User: What surface does the binder cover on this target, a carrier domain-containing protein from Actinomycetes?

Target: MSIEAKSADSDVRARVRSIILQVAPNPGGVQEGRTLLVEHLEYHSLALLELGFALEDEFDLPPLDQAQVQHITTVEEIEDLVLGLIEQNAAKDAAESRD

Starting binder: HSEESSEELRRLRRERRELLRQLLDYAIDYYQSIAAARKGGKGAKGEILEEAVEPPEVREILKQFGLSPDDFIEAMKIIIDEMEKEAQ

Folding the sequences together gives this model.
Amino acid sequence: MSIEAKSADSDVRARVRSIILQVAPNPGGVQEGRTLLVEHLEYHSLALLELGFALEDEFDLPPLDQAQVQHITTVEEIEDLVLGLIEQNAAKDAAESRD
Amino acid sequence: HSEESSEELRRLRRERRELLRQLLDYAIDYYQSIAAARKGGKGAKGEILEEAVEPPEVREILKQFGLSPDDFIEAMKIIIDEMEKEAQ
């Protein structure tokens, strides 16, 4: 099911980008994953918090750790973070089922 | 199943988002009230917003979000500037 897994990842990335643009102070049109959150989309600290809340709600994520997000500067890095957390939740659910 | 845990997380997220909304509304209201009262003074947004975040209860809320007062003030300046441009 590798092809379906890749397609699901692309769907997640598209949803993340949509949310990033919805929250962005200056959406300016997303061009690619290397778009800078602060310099291109004009994210300030409150917009970053709002983005975190929106992503947590959309994907049922645990609260985002500020240490995880303070290194992130690009759209692609947000996408990678969300994909990783979804995988962690799936692994955690599998482990809980064994108990 | 984990449904109760997921609903609890969603409830906690809503409460945190509401608290953040209340903080933003407070800062905007405080700025607008003081700016109106200081008629003729150019908007020293930084000075007014520093006053807005002086109360300990406000600083505690900022701490809950991991926001320094300086970061909050800088973001609020941008938001208020945008609101003022739209009112033109």

Reply: It covers a mostly helical face. Target residues L46, L49 and F53 form a hydrophobic strip, with H44 at one end. At the other, acidic E56, D57 and D60 lead into a loop containing L61, P62 and P63. All structures and effects on binding described here are computed and have not been tested experimentally.

User: What does R16I do in the binder's first helix?

Reply: The modelled interaction gets weaker. Both arginine and isoleucine touch target F53, so the contacts offer no clear explanation. Arginine's long, flexible chain may suit the ring better than a branched one.

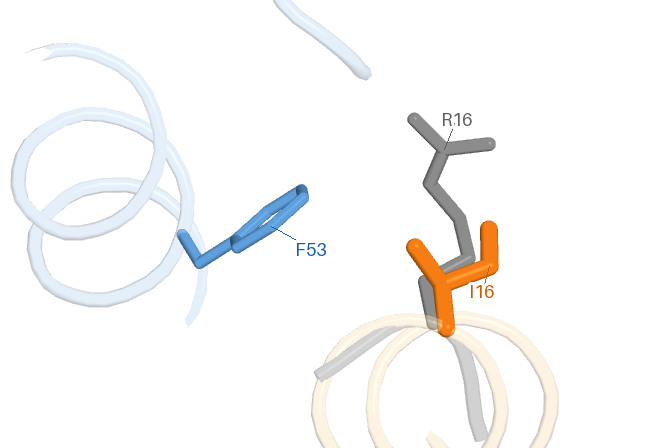
R16I beside target F53, with the old side chain gray, the new one orange and the target's residues blue. Throughout, dashed lines are the polar contacts of just the one model drawn; the text goes by what most predictions agree on, which may be fewer bonds.

User: And I34K, further along that helix?

Reply: It is predicted to be neutral. Neither side chain makes steady contact with the target, and I34 stays.

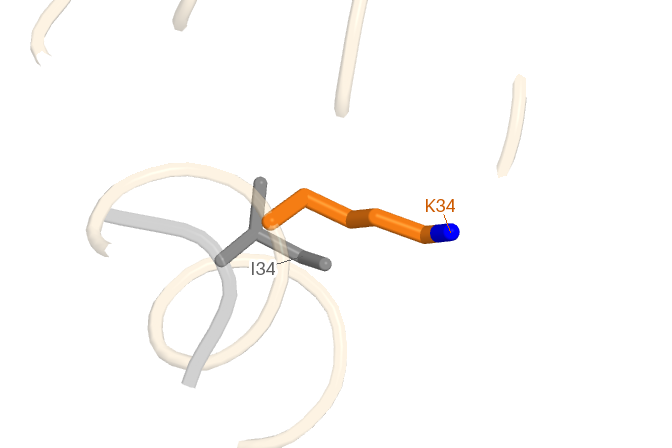
I34K, with no target residue near enough to draw.

User: What about R13L, also in helix 1?

Reply: Computed binding goes down, and the mutant has no reliable pose. Binder R13 lies against target E56 and D57, hydrogen-bonds to the backbone of E56 and L61, and forms a salt bridge with D60. Leucine can make none of those polar bonds, a likely handicap beside an acidic patch.

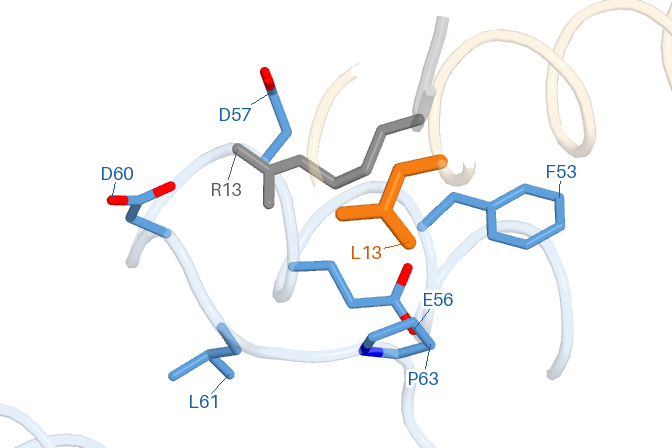
R13L among target F53, E56, D57, D60, L61 and P63.

User: One turn along, how does R17P fare?

Reply: It is strongly disfavored by the calculation, which cannot place the binder confidently. R17 rests against target F53. Proline removes that long side chain and lacks the backbone NH needed for helical hydrogen bonding, so it probably distorts helix 1.

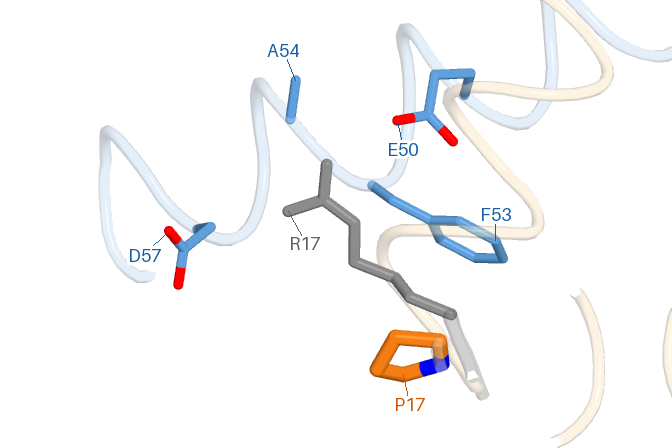
R17P laid onto the earlier design's pose, near target E50, F53, A54 and D57.

User: Does E51L in helix 2 change anything?

Reply: Computed binding stays about level. Binder position 51 has no lasting target contact with either residue. Some helix 1 contacts shift, to little net effect, and the substitution is not kept.

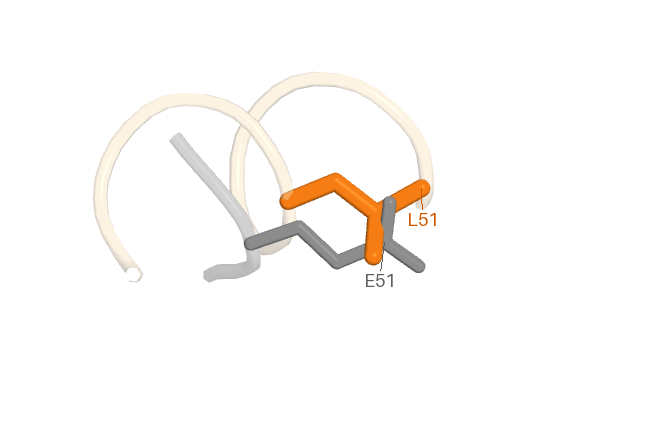
E51L, with no target residue close enough to show.

User: And E84Q in helix 4?

Reply: The calculation is indifferent to it. Neither residue engages the target steadily, so the charge seems unimportant here. The starting binder remains the best design so far.

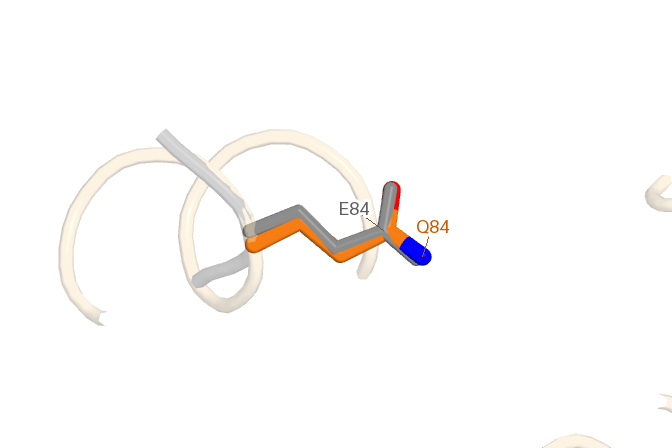
E84Q, with no target residue within drawing range.

User: What happens with L9W, early in helix 1?

Reply: The modelled interaction gets stronger. Binder L9 only grazes target P63, whereas tryptophan lies against both P62 and P63. Proline rings make good partners for a broad aromatic face, which plausibly explains the gain. Binder R17 also picks up a salt bridge with target D57. W9 is carried forward.

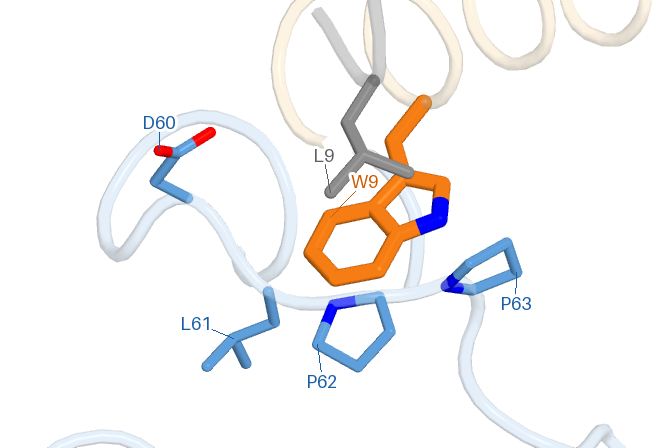
L9W beside target D60, L61, P62 and P63.

User: What if S6F in helix 1 is then combined with L67P in a loop?

Reply: The pair is predicted to be highly deleterious, and no dependable pose emerges. Binder S6 only brushes target D60, while L67 sits against L49. Proline could disrupt that hydrophobic contact, or phenylalanine could sit poorly by the acid; their effects cannot be separated.

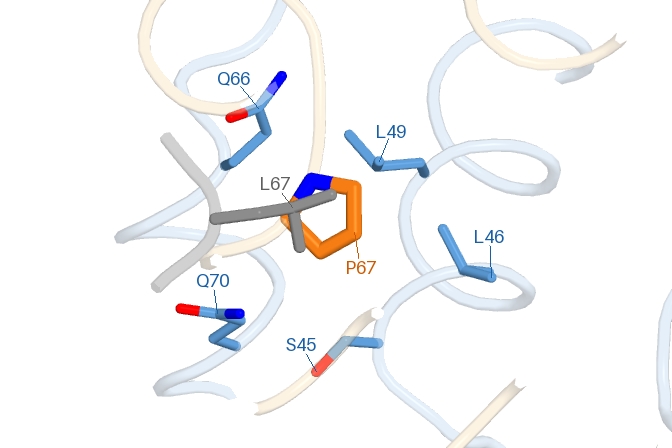
L67P laid onto the earlier design's pose, near target S45, L46, L49, Q66 and Q70.

User: How about F65W in helix 3?

Reply: This mutant underperforms in silico. Binder F65 touches target L49 and F53, but tryptophan keeps only L49. Binder L20 and L67 also lose L49, with L67 moving to L46. The larger ring may displace its neighbors from the strip.

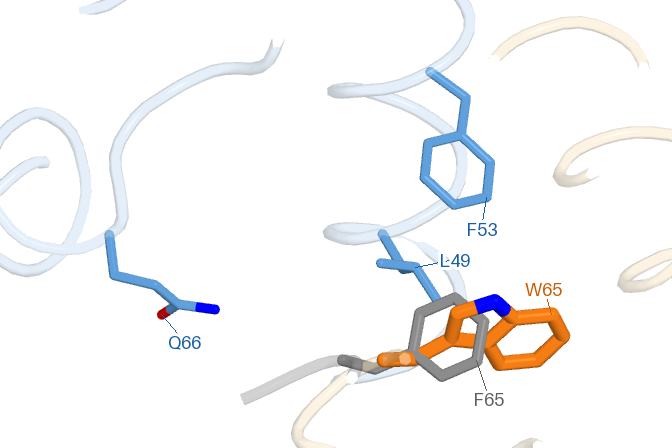
F65W near target L49, F53 and Q66.

User: Back at position 9, what does W9I do?

Reply: Computed binding drops sharply. Isoleucine only skims target L61 and P62, giving up tryptophan's contact across the two prolines. The best design so far also has salt bridges from binder R10 to target D60 and from R17 to E50, and both disappear. As with leucine, hydrophobicity without a broad ring seems insufficient.

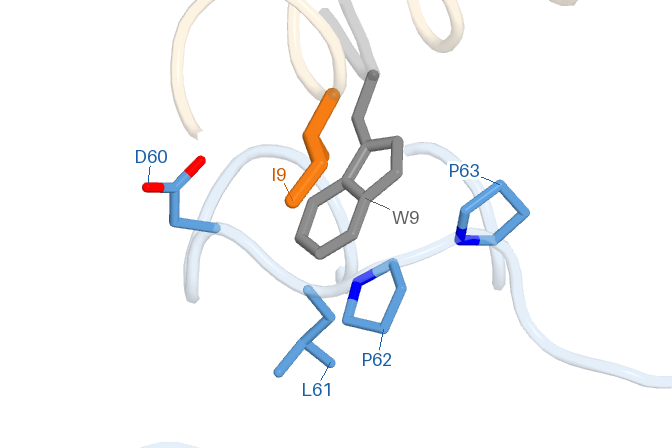
W9I beside target D60, L61, P62 and P63.

User: And L20G, in the middle of helix 1?

Reply: The modelled interaction gets much weaker. Binder L20 meets target L49, and glycine has no side chain to replace it. Binder L24 loses target L46, and the same two salt bridges go. Glycine probably leaves a gap and loosens the helix too.

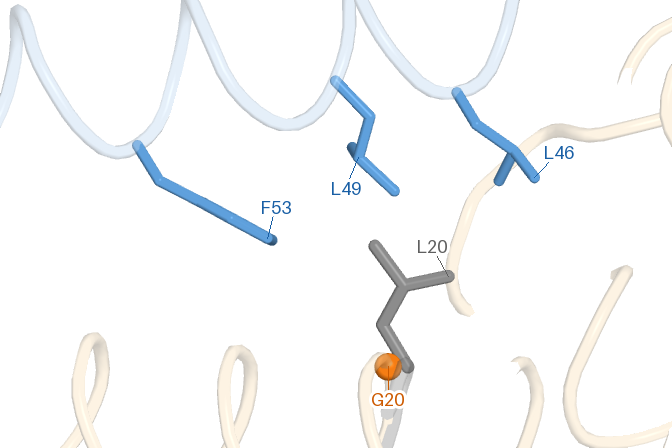
L20G near target L46, L49 and F53.

User: What comes of pairing R10E with F65Y?

Reply: The calculation strongly disfavors the pair. Binder R10's salt bridge with target D60 gives way to two negative charges close together, and R17 loses its bridge to E50. Tyrosine retains the contacts with target L49 and F53. Repulsion is the likelier cause, though burying tyrosine's hydroxyl could also be costly.

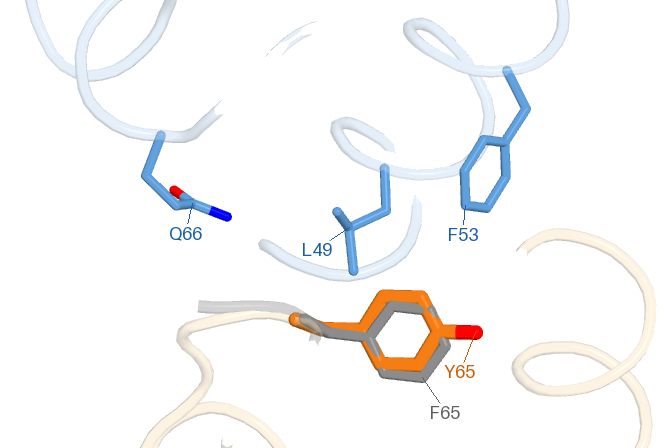
F65Y near target L49, F53 and Q66.

User: How does L12Y in helix 1 fare with M76F in helix 4?

Reply: Together they are predicted to be deleterious. Tyrosine reaches target P63, which L12 does not steadily touch, while binder position 76 only grazes target L46 before and after. These contacts leave the decline unexplained, but show that an added contact need not mean improvement.

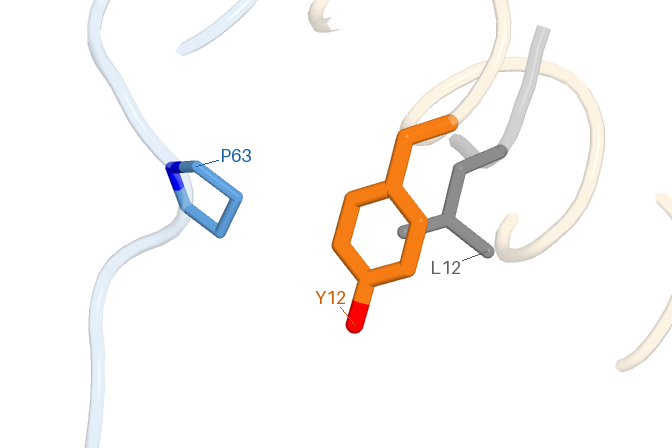
L12Y beside target P63.

User: What about R13Y with R16L?

Reply: Computed binding falls steeply, and the pose becomes uncertain. In the best design so far, both arginines touch target F53, and R13 also forms salt bridges with E56 and D57 and a hydrogen bond to the L61 backbone. Removing two positive charges near these acids may hurt, as may tyrosine's bulk.

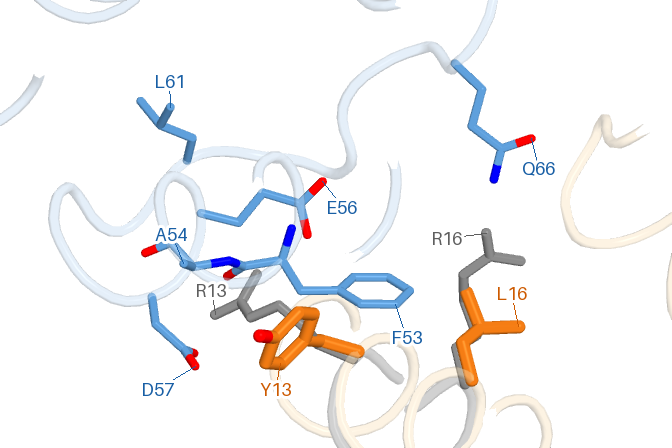
R13Y and R16L laid onto the earlier design's pose, near target F53, E56, D57 and L61.

User: And R13W with A75E in helix 4?

Reply: This mutant underperforms badly in silico, again without a trustworthy pose. Tryptophan replaces R13's salt bridges with a bulky ring. Glutamate puts a larger, charged group where binder A75 fits against target H44 and L46. Either could be responsible.

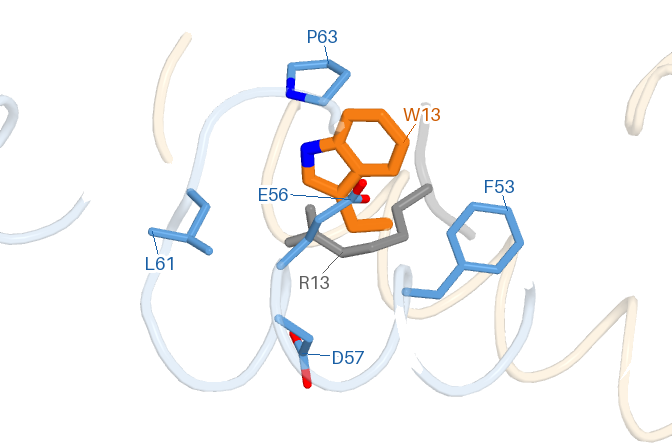
R13W among target F53, E56, D57, L61 and P63.

User: Staying in helix 4, what does I78P do?

Reply: It makes the modelled interaction far weaker. Binder I78 and I79 both lean on target H44, and both contacts vanish. Losing the neighbor's contact suggests that proline disturbs the helix itself.

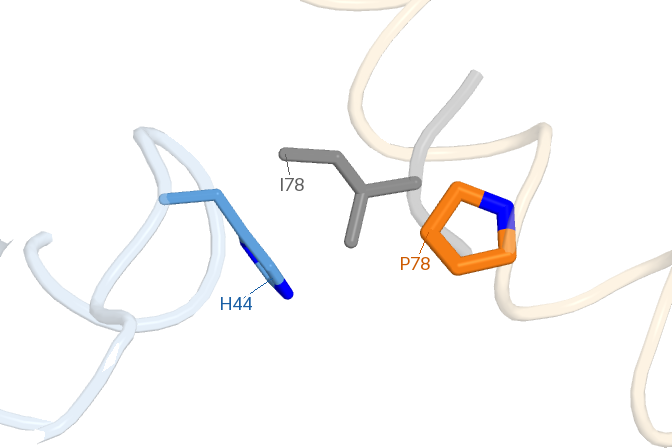
I78P beside target H44.

User: How does F65L do together with M83Q?

Reply: The pair is predicted to be beneficial and becomes the best design so far. Binder L65 keeps target L49 but releases F53, while position 83 in helix 4 has no steady target contact either way. Elsewhere, binder H1 hydrogen-bonds to target D60, W9 reaches D60 and L12 meets P63, although R17 loses E50.

F65W also gives up F53, so that contact cannot explain their opposite outcomes. The smaller leucine may let the binder settle better, but M83Q could also contribute.

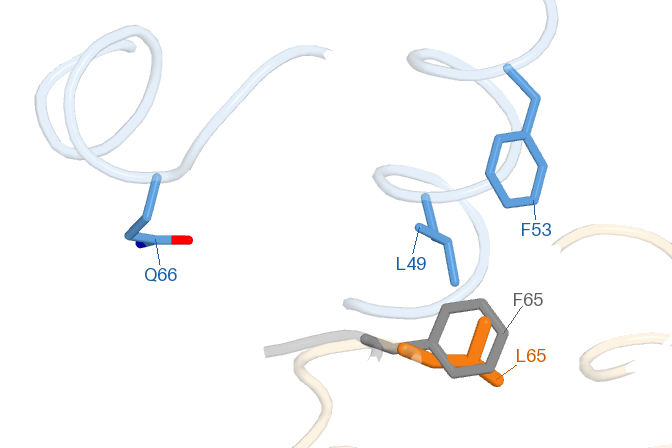
F65L near target L49, F53 and Q66.

User: On that background, what does R13T do?

Reply: Computed binding goes up, and T13 is kept. Threonine gives up arginine's salt bridges and its bond to the target L61 backbone, but still touches F53 and hydrogen-bonds to E56. Binder R17 regains target E50 and L20 reaches F53, while H1 and S6 lose hydrogen bonds to D60.

Positive charge is thus dispensable at position 13 in this background. A polar group that fits beside E56 may be what counts: leucine has none, and tyrosine and tryptophan, seen only in paired substitutions, may be too bulky.

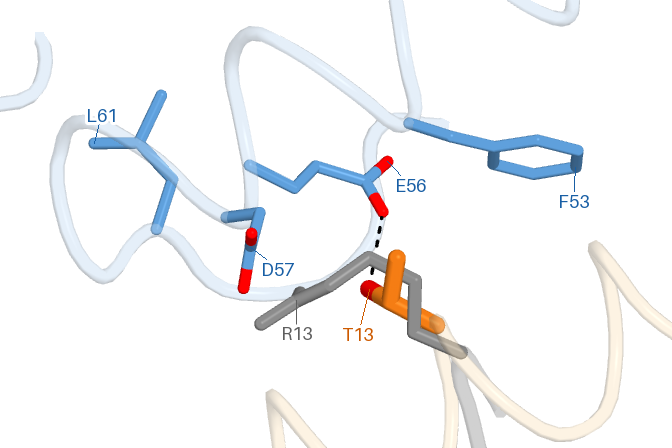
R13T among target F53, E56, D57 and L61.

User: What about E7P, near the start of helix 1?

Reply: The calculation disfavors it. Neither residue contacts the target steadily, yet binder W9 loses target D60 and L61, and H1 loses a backbone hydrogen bond to D93. Proline probably alters the start of the helix and shifts those residues.

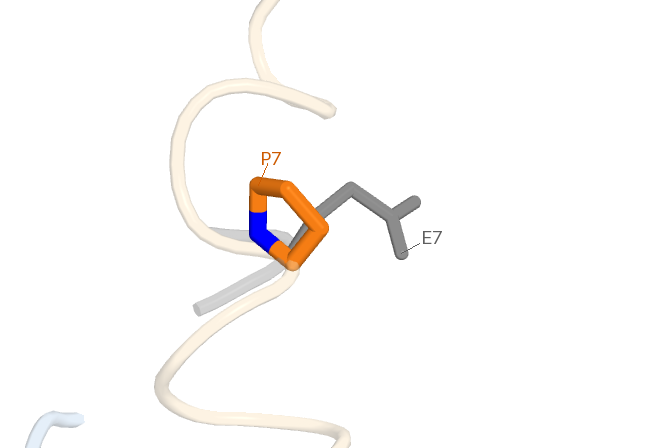
E7P, with no target residue near enough to appear.

User: Which design is best overall, and what does this target want from a binder?

Reply: The best carries L9W, R13T, F65L and M83Q. It far outperforms the starting binder in silico, with a confidently predicted interface.

Final binder: HSEESSEEWRRLTRERRELLRQLLDYAIDYYQSIAAARKGGKGAKGEILEEAVEPPEVREILKQLGLSPDDFIEAMKIIIDEQEKEAQ

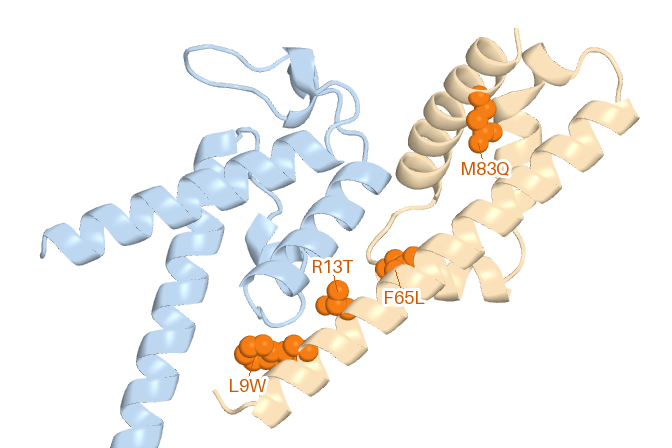
The final complex, with the target pale blue, the binder pale orange and the side chains that differ from the start as orange spheres.

The predictions favor a broad aromatic at binder position 9, against the target's P62 and P63 loop. Along the acidic patch, they favor R10 paired with target D60 and a small hydrogen-bonding residue, T13, beside E56. Binder R16 and R17 lay long side chains against target F53, with R17 also reaching E50.

The hydrophobic strip suits nonpolar partners: binder L20, L65 and L67 around target L49, and F72, A75 and M76 around L46. Binder A75, I78 and I79 cover target H44. Substitutions at binder positions 34, 51 and 84 make little predicted difference.

The calculations argue against proline in the contacting helices, glycine at 20, leucine or isoleucine at 9, isoleucine at 16, leucine at 13 and tryptophan at 65. Less certainly, since the evidence comes from paired substitutions, they also disfavor an acid facing target D60, large rings at 13, proline at 67 and glutamate at 75.